Designing a minibinder for a bacterial protein adenylyltransferase

The target is a bacterial protein adenylyltransferase, or possibly one domain of it.

Target sequence: MSASGAGTTSGNTPPHPWESGDFDQRWRGYFIPGTEVLQNRVGAATTEALRDAENDLVESRIIELRESAILLGDRGYDLAFLQAIHRQLFQDVYDWAGDVRTVGLEKGQESFCPPGNIAQAMDHVASEISEHERLLTVAADALPRTVAYLYDYVNIAHPFREGNGRATREFFDLLLSERGVGLDWQQTDSAELHAACHAARANSDLRGLIQMFDGILDDEPAYDF

Starting binder sequence: MSEFEKLKKALEELSEKDPELAAEIANILAPIYKDSEEFKELKFELEMHKKDKQFKELYKKEQ

The predicted pose of the binder on its target:
């Protein structure tokens, strides 16, 4: 059984352009030929049209997920679980929804996890979560830094071509709901979150993420188990 | 065992004792191995082991 084989198109269709060839061929294979627009299911021919459709469709799937998390199956808080979240959120937008990316990604001067390490990185995250019994054994005053550490790790793993932010947020909303708490993402500023993530990834400086999670943790879980 | 696999083994063993040094050596060697996917994977593993050790040591000290 392969977690990467959980993609909706593998097994019964020809390989997608991003699934074969050398790096340059796989990189270009994610785009509509001759453009810088990602191939998509919504007929978008511009990045703006794609972004608008993505935002609307993903919001609908988040609402559906909030009403029935059983759609995700087992909550192992591992790569397969994060893939299930991503597929749920992006299934209307991308053929690769829920599939681990086949290319390296960079942000600024920092590379995210090489594709060959993604499974190992997420195994580490799952092991930490399991050791803490889905964070139930973490003391309340240690929770912000524990979540910040795990969040940084998942962000570094960065398993998907796009949509990592939304999938990661739902992952942690689900995880913290196990403990009866929530995250008020509406209090976050996008630029501040970006800077905190950069400091954590580039300099091993979790202080910005810790401060953010300390400020947005609340007693309103997003999911009811 | 290939020269790369000897290097990998040496860096992995060093990482267990001194993860900061192992990661630093990998950073120094990165230009030599810029086209090696195996080296990029090794460098990433060394870096993440370093970060995990730093976090766990900091967490212990703050208790």
């Amino acid at each position: 059984m392969s977690a990467s084989g959980a993609g909706t198109t593998s097994g019964n269709t020809p390989p997608h352009p991003w699934e074969s060839g050398d790096f340059d061929q796989r990189w270009r294979g994610y785009f509509i030929p001759g453009t810088e627009v990602l191939q998509n299911r919504v007929g978008a021919a511009t990045t703006e049209a794609l972004r608008d459709a993505e935002n609307d469709l993903v919001e609908s799937r988040i609402i559906e997920l909030r009403e029935s998390a059983i759609l995700l199956g087992d909550r192992g808080y591992d790569l397969a679980f994060l893939q299930a979240i991503h597929r749920q959120l992006f299934q209307d937008v991308y053929d690769w929804a829920g599939d681990v990316r086949t290319v390296g990604l960079e942000k600024g001067q920092e590379s995210f996890c090489p594709p060959g390490n993604i499974a190992q990185a997420m195994d580490h995250v799952a092991s930490e979560i399991s050791e803490h019994e889905r964070l139930l054994t973490v003391a309340a005053d240690a929770l912000p830094r524990t979540v910040a550490y795990l969040y940084d790790y998942v962000n570094i793993a960065h398993p998907f071509r796009e949509g990592n932010g939304r999938a990661t947020r739902e992952f942690f909303d689900l995880l913290l709901s196990e403990r009866g708490v929530g995250l008020d993402w509406q209090q976050t500023d996008s630029a501040e979150l970006h800077a905190a993530c950069h400091a954590a990834r580039a300099n091993s400086d979790l202080r910005g993420l810790i401060q953010m999670f300390d400020g947005i943790l609340d007693d309103e879980p997003a999911y009811d188990f | 065992m290939s020269e790369f696999e000897k290097l990998k083994k040496a860096l992995e063993e060093l990482s267990e004792k001194d993860p900061e040094l192992a990661a630093e050596i990998a950073n120094i060697l990165a230009p030599i191995y810029k086209d090696s996917e195996e080296f990029k994977e090794l460098k990433f593993e060394l870096e993440m082991h370093k970060k995990d050790k730093q976090f766990k040591e900091l967490y212990k000290k703050e208790q």

All structures here are computed, and each outcome is a prediction drawn from the modelled interface, not a measurement.

Q: In the binder's third helix, Glu41 rests against target Asn117, and Phe44 against target Cys113, Pro114, Asn117 and Ile156. Is predicted binding preserved with Glu41Leu and Phe44Ser?

A: No, it is greatly reduced, and the candidate cannot be placed reliably on the target. Serine would cover little of the patch that the aromatic ring occupies, although this pair alone cannot show which change is responsible.

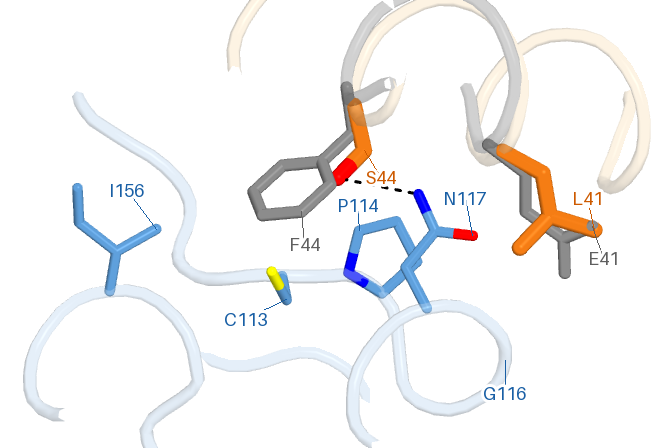
Phe44Ser and Glu41Leu, with old side chains in gray, new ones in orange, and target residues including Pro114, Asn117 and Ile156 in blue. Dashes in these pictures mark polar contacts in a single prediction; the text goes by what most predictions agree on, which may be fewer bonds.

Q: Binder Lys51, on the same helix, forms a salt bridge with target Asp152 and a hydrogen bond to the backbone of target Ala200. What does Lys51Leu do to predicted affinity?

A: It lowers it, and no dependable binding position emerges. Leucine has neither a charge nor a side-chain hydrogen bond donor, which probably explains the loss.

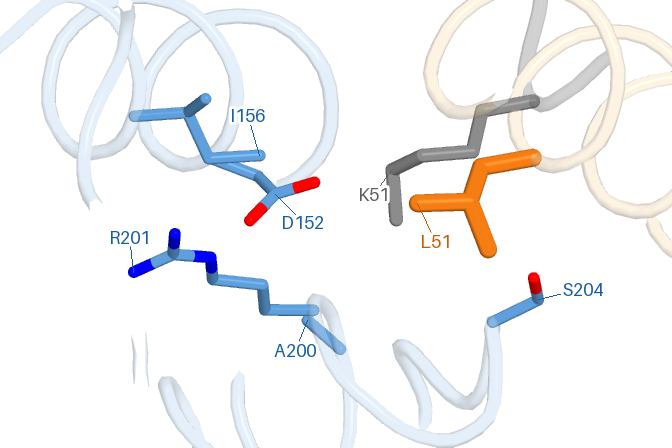
Lys51Leu beside target Asp152, Ile156 and Ala200.

Q: Lys51Ala puts a much smaller residue in place of that same link to target Asp152 and Ala200. Is it predicted to help, hurt or be neutral?

A: It hurts. The binder shifts, and its Ala51 only grazes target Ser204. Since both a large and a small nonpolar replacement fall short, lysine's charged tip seems to be what matters.

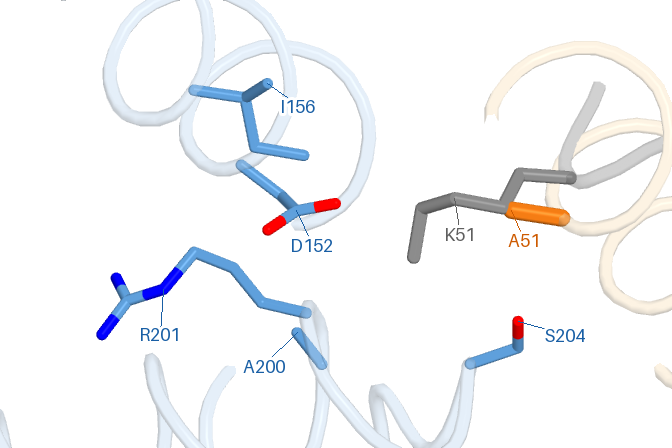
Lys51Ala beside target Asp152, Ala200 and Ser204.

Q: Binder His49 and Glu57 lie in the third helix without any lasting target contact. Do His49Asn and Glu57Thr give better predicted affinity than the parent sequence, the best design so far?

A: Yes, better, and both are carried forward. Neither new residue makes steady contact with the target, so the contacts do not explain the gain, and neither change can be credited alone.

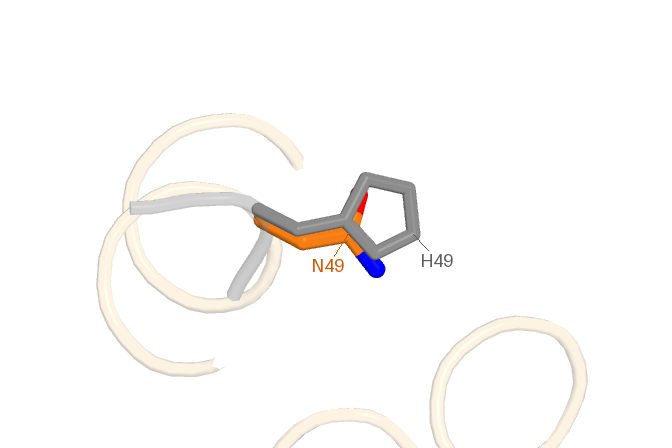
His49Asn, with no target residue near enough to be drawn.

Q: Binder Lys60, near the end of the third helix, also has no consistent partner on the target. Is it correct to say that Lys60Leu outperforms the parent sequence in modelled binding?

A: It is, and the change is kept. Leu60 settles against target Arg145 and Tyr149, whose hydrocarbon stem and aromatic ring likely suit a nonpolar neighbor. Elsewhere, binder Asp52 gains a hydrogen bond to target His124 and packing against Tyr149, while binder Gln54 loses its hydrogen bond to target Ser204.

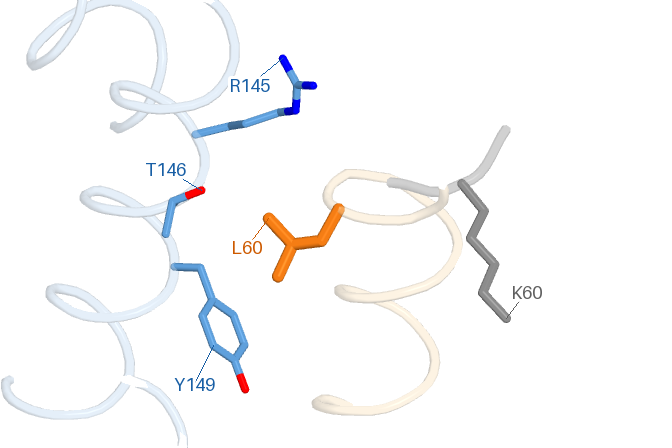
Lys60Leu near target Arg145 and Tyr149, with the old binder overlaid on the new pose.

Q: Leu60Glu places an acid where the binder's leucine meets target Arg145 and Tyr149. Should this candidate be considered a predicted downgrade?

A: Yes, a large one. Glu60 holds no steady contact, and binder Asp52 loses the contacts it had just gained. A nearby arginine does not guarantee a salt bridge, and this spot appears to reward nonpolar packing instead.

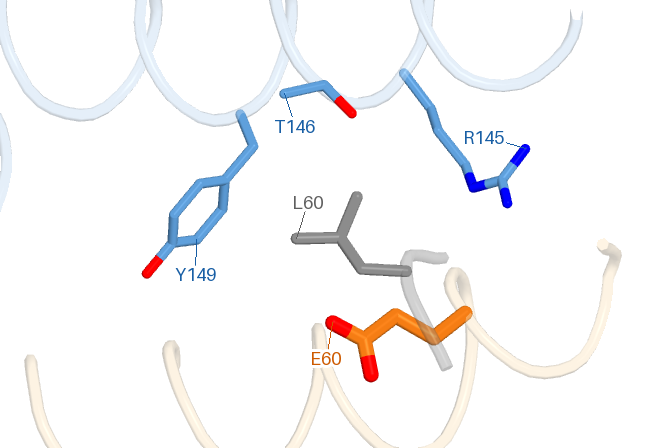
Leu60Glu with target Arg145, Thr146 and Tyr149.

Q: Binder Glu41 touches target Gly116 and Asn117, with a backbone hydrogen bond to the latter, while binder Leu60 lies against target Arg145 and Tyr149. Is predicted binding preserved with Glu41Tyr and Leu60His?

A: No, it falls sharply. Tyr41 meets target Pro114 and Asn117 without the hydrogen bond, and His60 only brushes Arg145. A looser hold at either end of the helix could contribute.

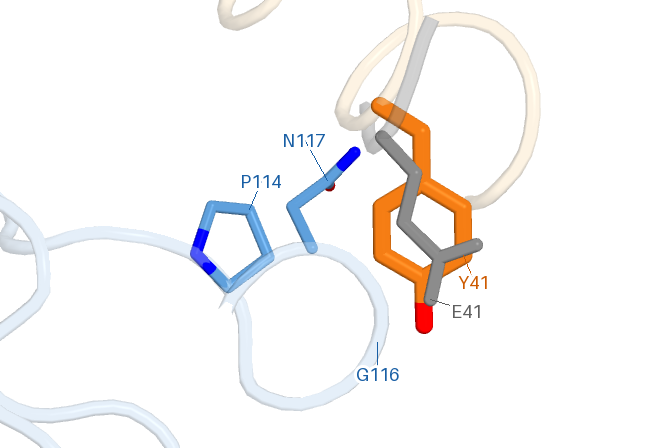
Glu41Tyr with target Pro114, Gly116 and Asn117.

Q: Binder Met48 nestles against target Tyr153 and Ile156 in the middle of the interface. What does Met48Phe do to computed affinity?

A: It lowers it. Phe48 still touches Tyr153 but trades Ile156 for target Ala121 and His124. Both side chains are hydrophobic, so shape is the likely issue: flexible methionine may fit where a rigid ring cannot.

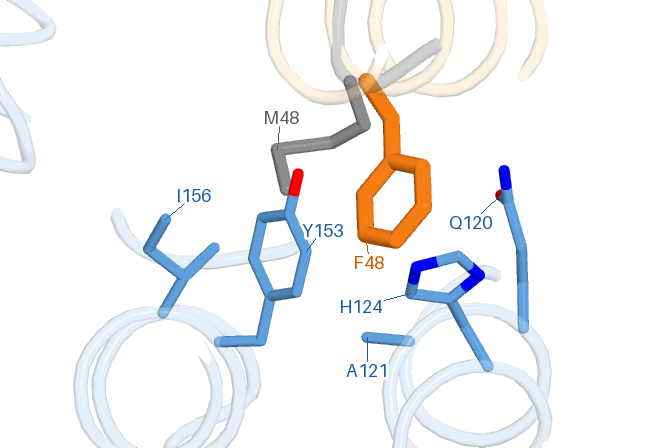
Met48Phe among target Ala121, His124, Tyr153 and Ile156.

Q: Binder Glu45 lightly touches target Asn117 and Gln120, and binder Lys56 forms a salt bridge with target Glu128. Are Glu45Arg and Lys56Tyr together expected to help, hurt or be neutral?

A: They hurt badly. Arg45 makes the same faint contacts, while Tyr56 finds no stable partner. Losing the salt bridge is a plausible cause, though the charge reversal at position 45 may also count.

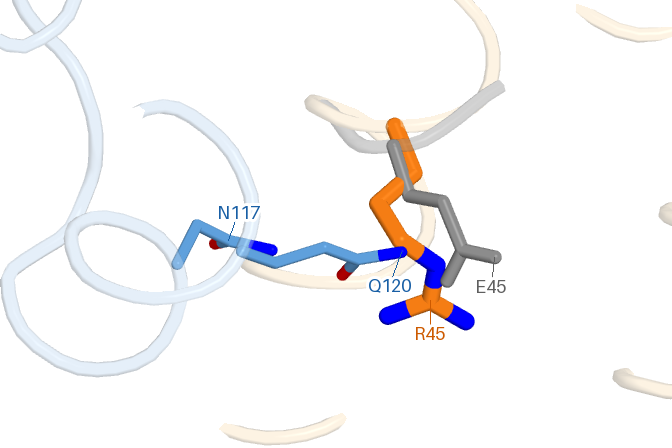
Glu45Arg near target Asn117 and Gln120.

Q: Binder Phe55 sits against target Tyr149, Ser204 and Leu206. Does Phe55His give better predicted affinity than the parent sequence has?

A: No, far poorer. His55 keeps those neighbors and even adds a hydrogen bond to the Ser204 backbone, though binder Asp52 loses its bond to target His124. Burying a polar ring between tyrosine and leucine may cost more than the new bond repays.

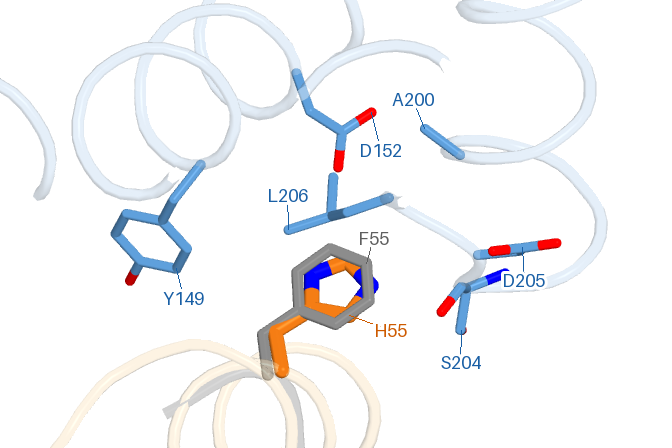
Phe55His among target Tyr149, Ser204 and Leu206.

Q: Leu60Arg swaps the binder's leucine at target Arg145 and Tyr149 for a long, positive side chain. Is it correct to say that this candidate outperforms the parent sequence in modelled binding?

A: No, it underperforms. Arg60 makes only glancing contact with Arg145. Like charges may repel, but lysine and glutamate also trail leucine here, so lost nonpolar packing is the more consistent explanation.

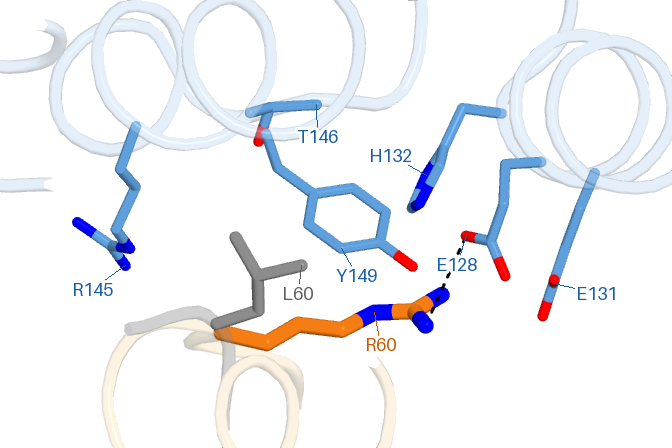
Leu60Arg with target residues including Glu128, Arg145 and Tyr149.

Q: Binder Met48 contacts target Tyr153 and Ile156, and binder Phe55 contacts target Tyr149, Ser204 and Leu206. Should Met48Tyr with Phe55Gly count as a predicted downgrade?

A: Yes, a severe one, with no trustworthy bound arrangement. Glycine removes a packing side chain and tends to destabilize helices, while tyrosine may fit position 48 awkwardly, as phenylalanine seems to. Their effects cannot be separated here.

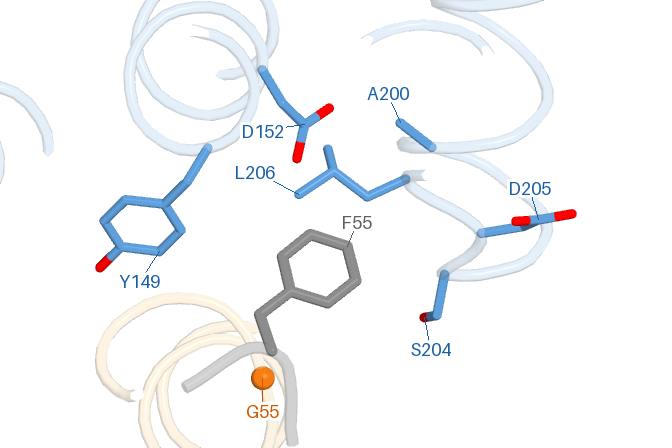
Phe55Gly near target Tyr149, Ser204 and Leu206, with the candidate overlaid on the earlier design's pose.

Q: Binder Glu41 lies against target Gly116 and Asn117, and the binder's last residue, Gln63, skims target Ala142 and Arg145. Is predicted binding preserved with Glu41Gln and Gln63Glu?

A: No, it is reduced. Gln41 still touches Asn117 but loses Gly116 and the backbone hydrogen bond, and Glu63 has no lasting contact. Binder Leu60 also slips off target Tyr149. Either change might underlie the decline.

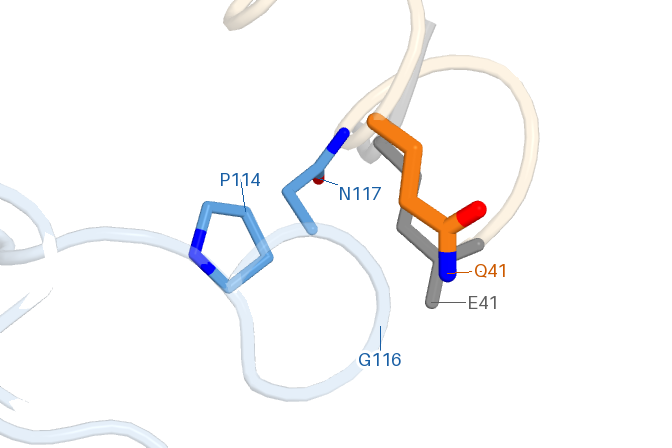
Glu41Gln with target Pro114, Gly116 and Asn117.

Q: Glu41Leu now comes alone, replacing the binder's glutamate beside target Gly116 and Asn117. What does it do to predicted affinity?

A: Nothing meaningful, and the parent sequence keeps Glu41. Leu41 retains both contacts and the backbone hydrogen bond, and adds target Pro114. The charge here therefore seems dispensable, which points to Phe44Ser as the likely problem in the first candidate, although that had a different parent sequence.

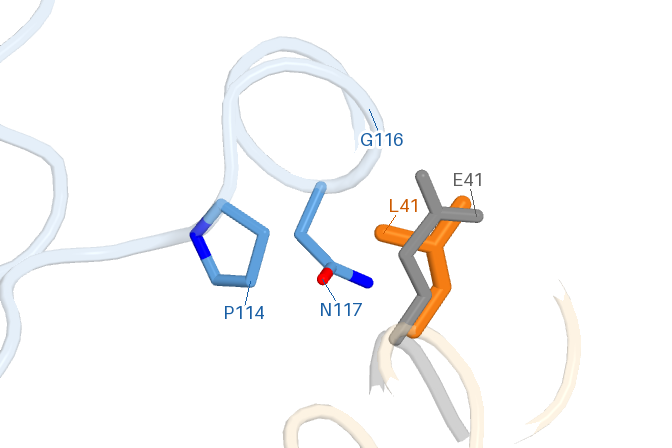
Glu41Leu with target Pro114, Gly116 and Asn117.

Q: Phe55Val puts a small, branched side chain where the binder's ring meets target Tyr149, Ser204 and Leu206. Is it predicted to help, hurt or be neutral?

A: It helps, and joins the parent sequence. Val55 keeps the same partners, while binder Lys51 gains packing against target Ile156 and binder Lys56 against target Tyr149. The site apparently needs nonpolar character more than a ring, and less bulk may let the neighbors settle closer.

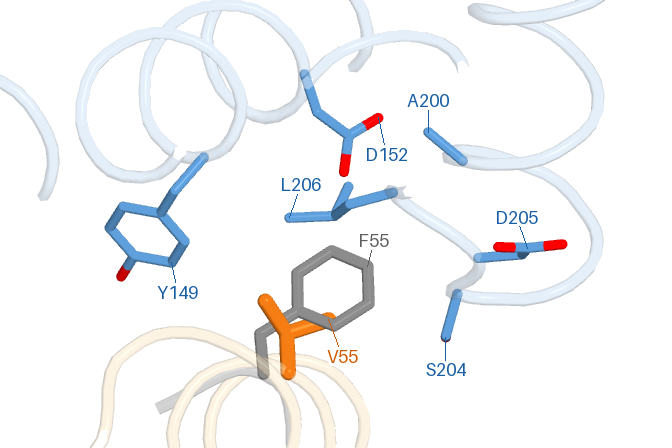
Phe55Val among target Tyr149, Ser204 and Leu206.

Q: Binder Glu45 now rests on target Gln120, and binder Lys51 engages target Asp152, Ile156 and Ala200. Do Glu45Tyr and Lys51Asp give better predicted affinity than the parent sequence has?

A: No, much poorer. Tyr45 stays on Gln120 and adds a backbone hydrogen bond to it, while Asp51 leaves lysine's partners and hydrogen bonds to target Tyr153. Binder Phe44 and Met48 both lose Ile156. An acid facing Asp152 is a likely liability, given the other changes at position 51, but it is not tested alone.

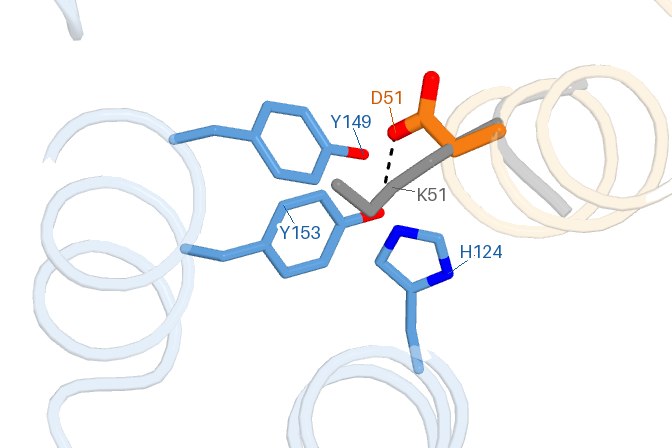
Lys51Asp near target His124, Tyr149 and Tyr153, with the old binder overlaid on the new pose.

The best design overall carries His49Asn, Phe55Val, Glu57Thr and Lys60Leu. It is predicted to bind far better than the starting design, with a confidently modelled interface.

Final binder sequence: MSEFEKLKKALEELSEKDPELAAEIANILAPIYKDSEEFKELKFELEMNKKDKQVKTLYLKEQ

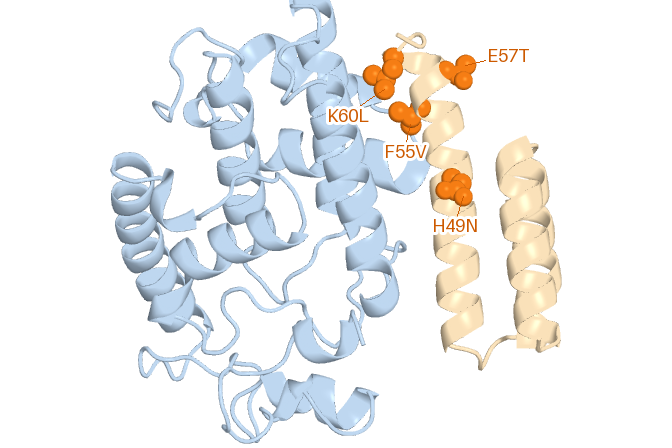
The final complex, with the target in pale blue, the binder in pale orange, and side chains that differ from the start as orange spheres.

For this target, the predictions favor a binder helix with a nonpolar stripe and well-placed charges. The stripe runs from Phe44, on target Phe112, Cys113, Pro114, Asn117 and Ile156, through flexible Met48, on target Tyr153 and Ile156, to compact Val55, on target Tyr149, Ser204 and Leu206. It ends with Leu60, on target Arg145 and Tyr149. Binder Lys51 supplies a positive charge for target Asp152, and binder Lys56 does the same for target Glu128.

Binder Asp52 hydrogen bonds to target Tyr149, and binder Tyr59 bonds to target Asp205 while lying against Leu206, Arg207 and Ile210, though no candidate tests either position. Binder position 41 accepts glutamate or leucine, both of which keep the backbone hydrogen bond to target Asn117.

The predictions disfavor removing the positive charge at binder position 51, or placing phenylalanine at 48, histidine at 55 or a charged residue at 60. Paired changes also suggest, less firmly, avoiding serine at 44, glycine at 55 and the loss of lysine at 56.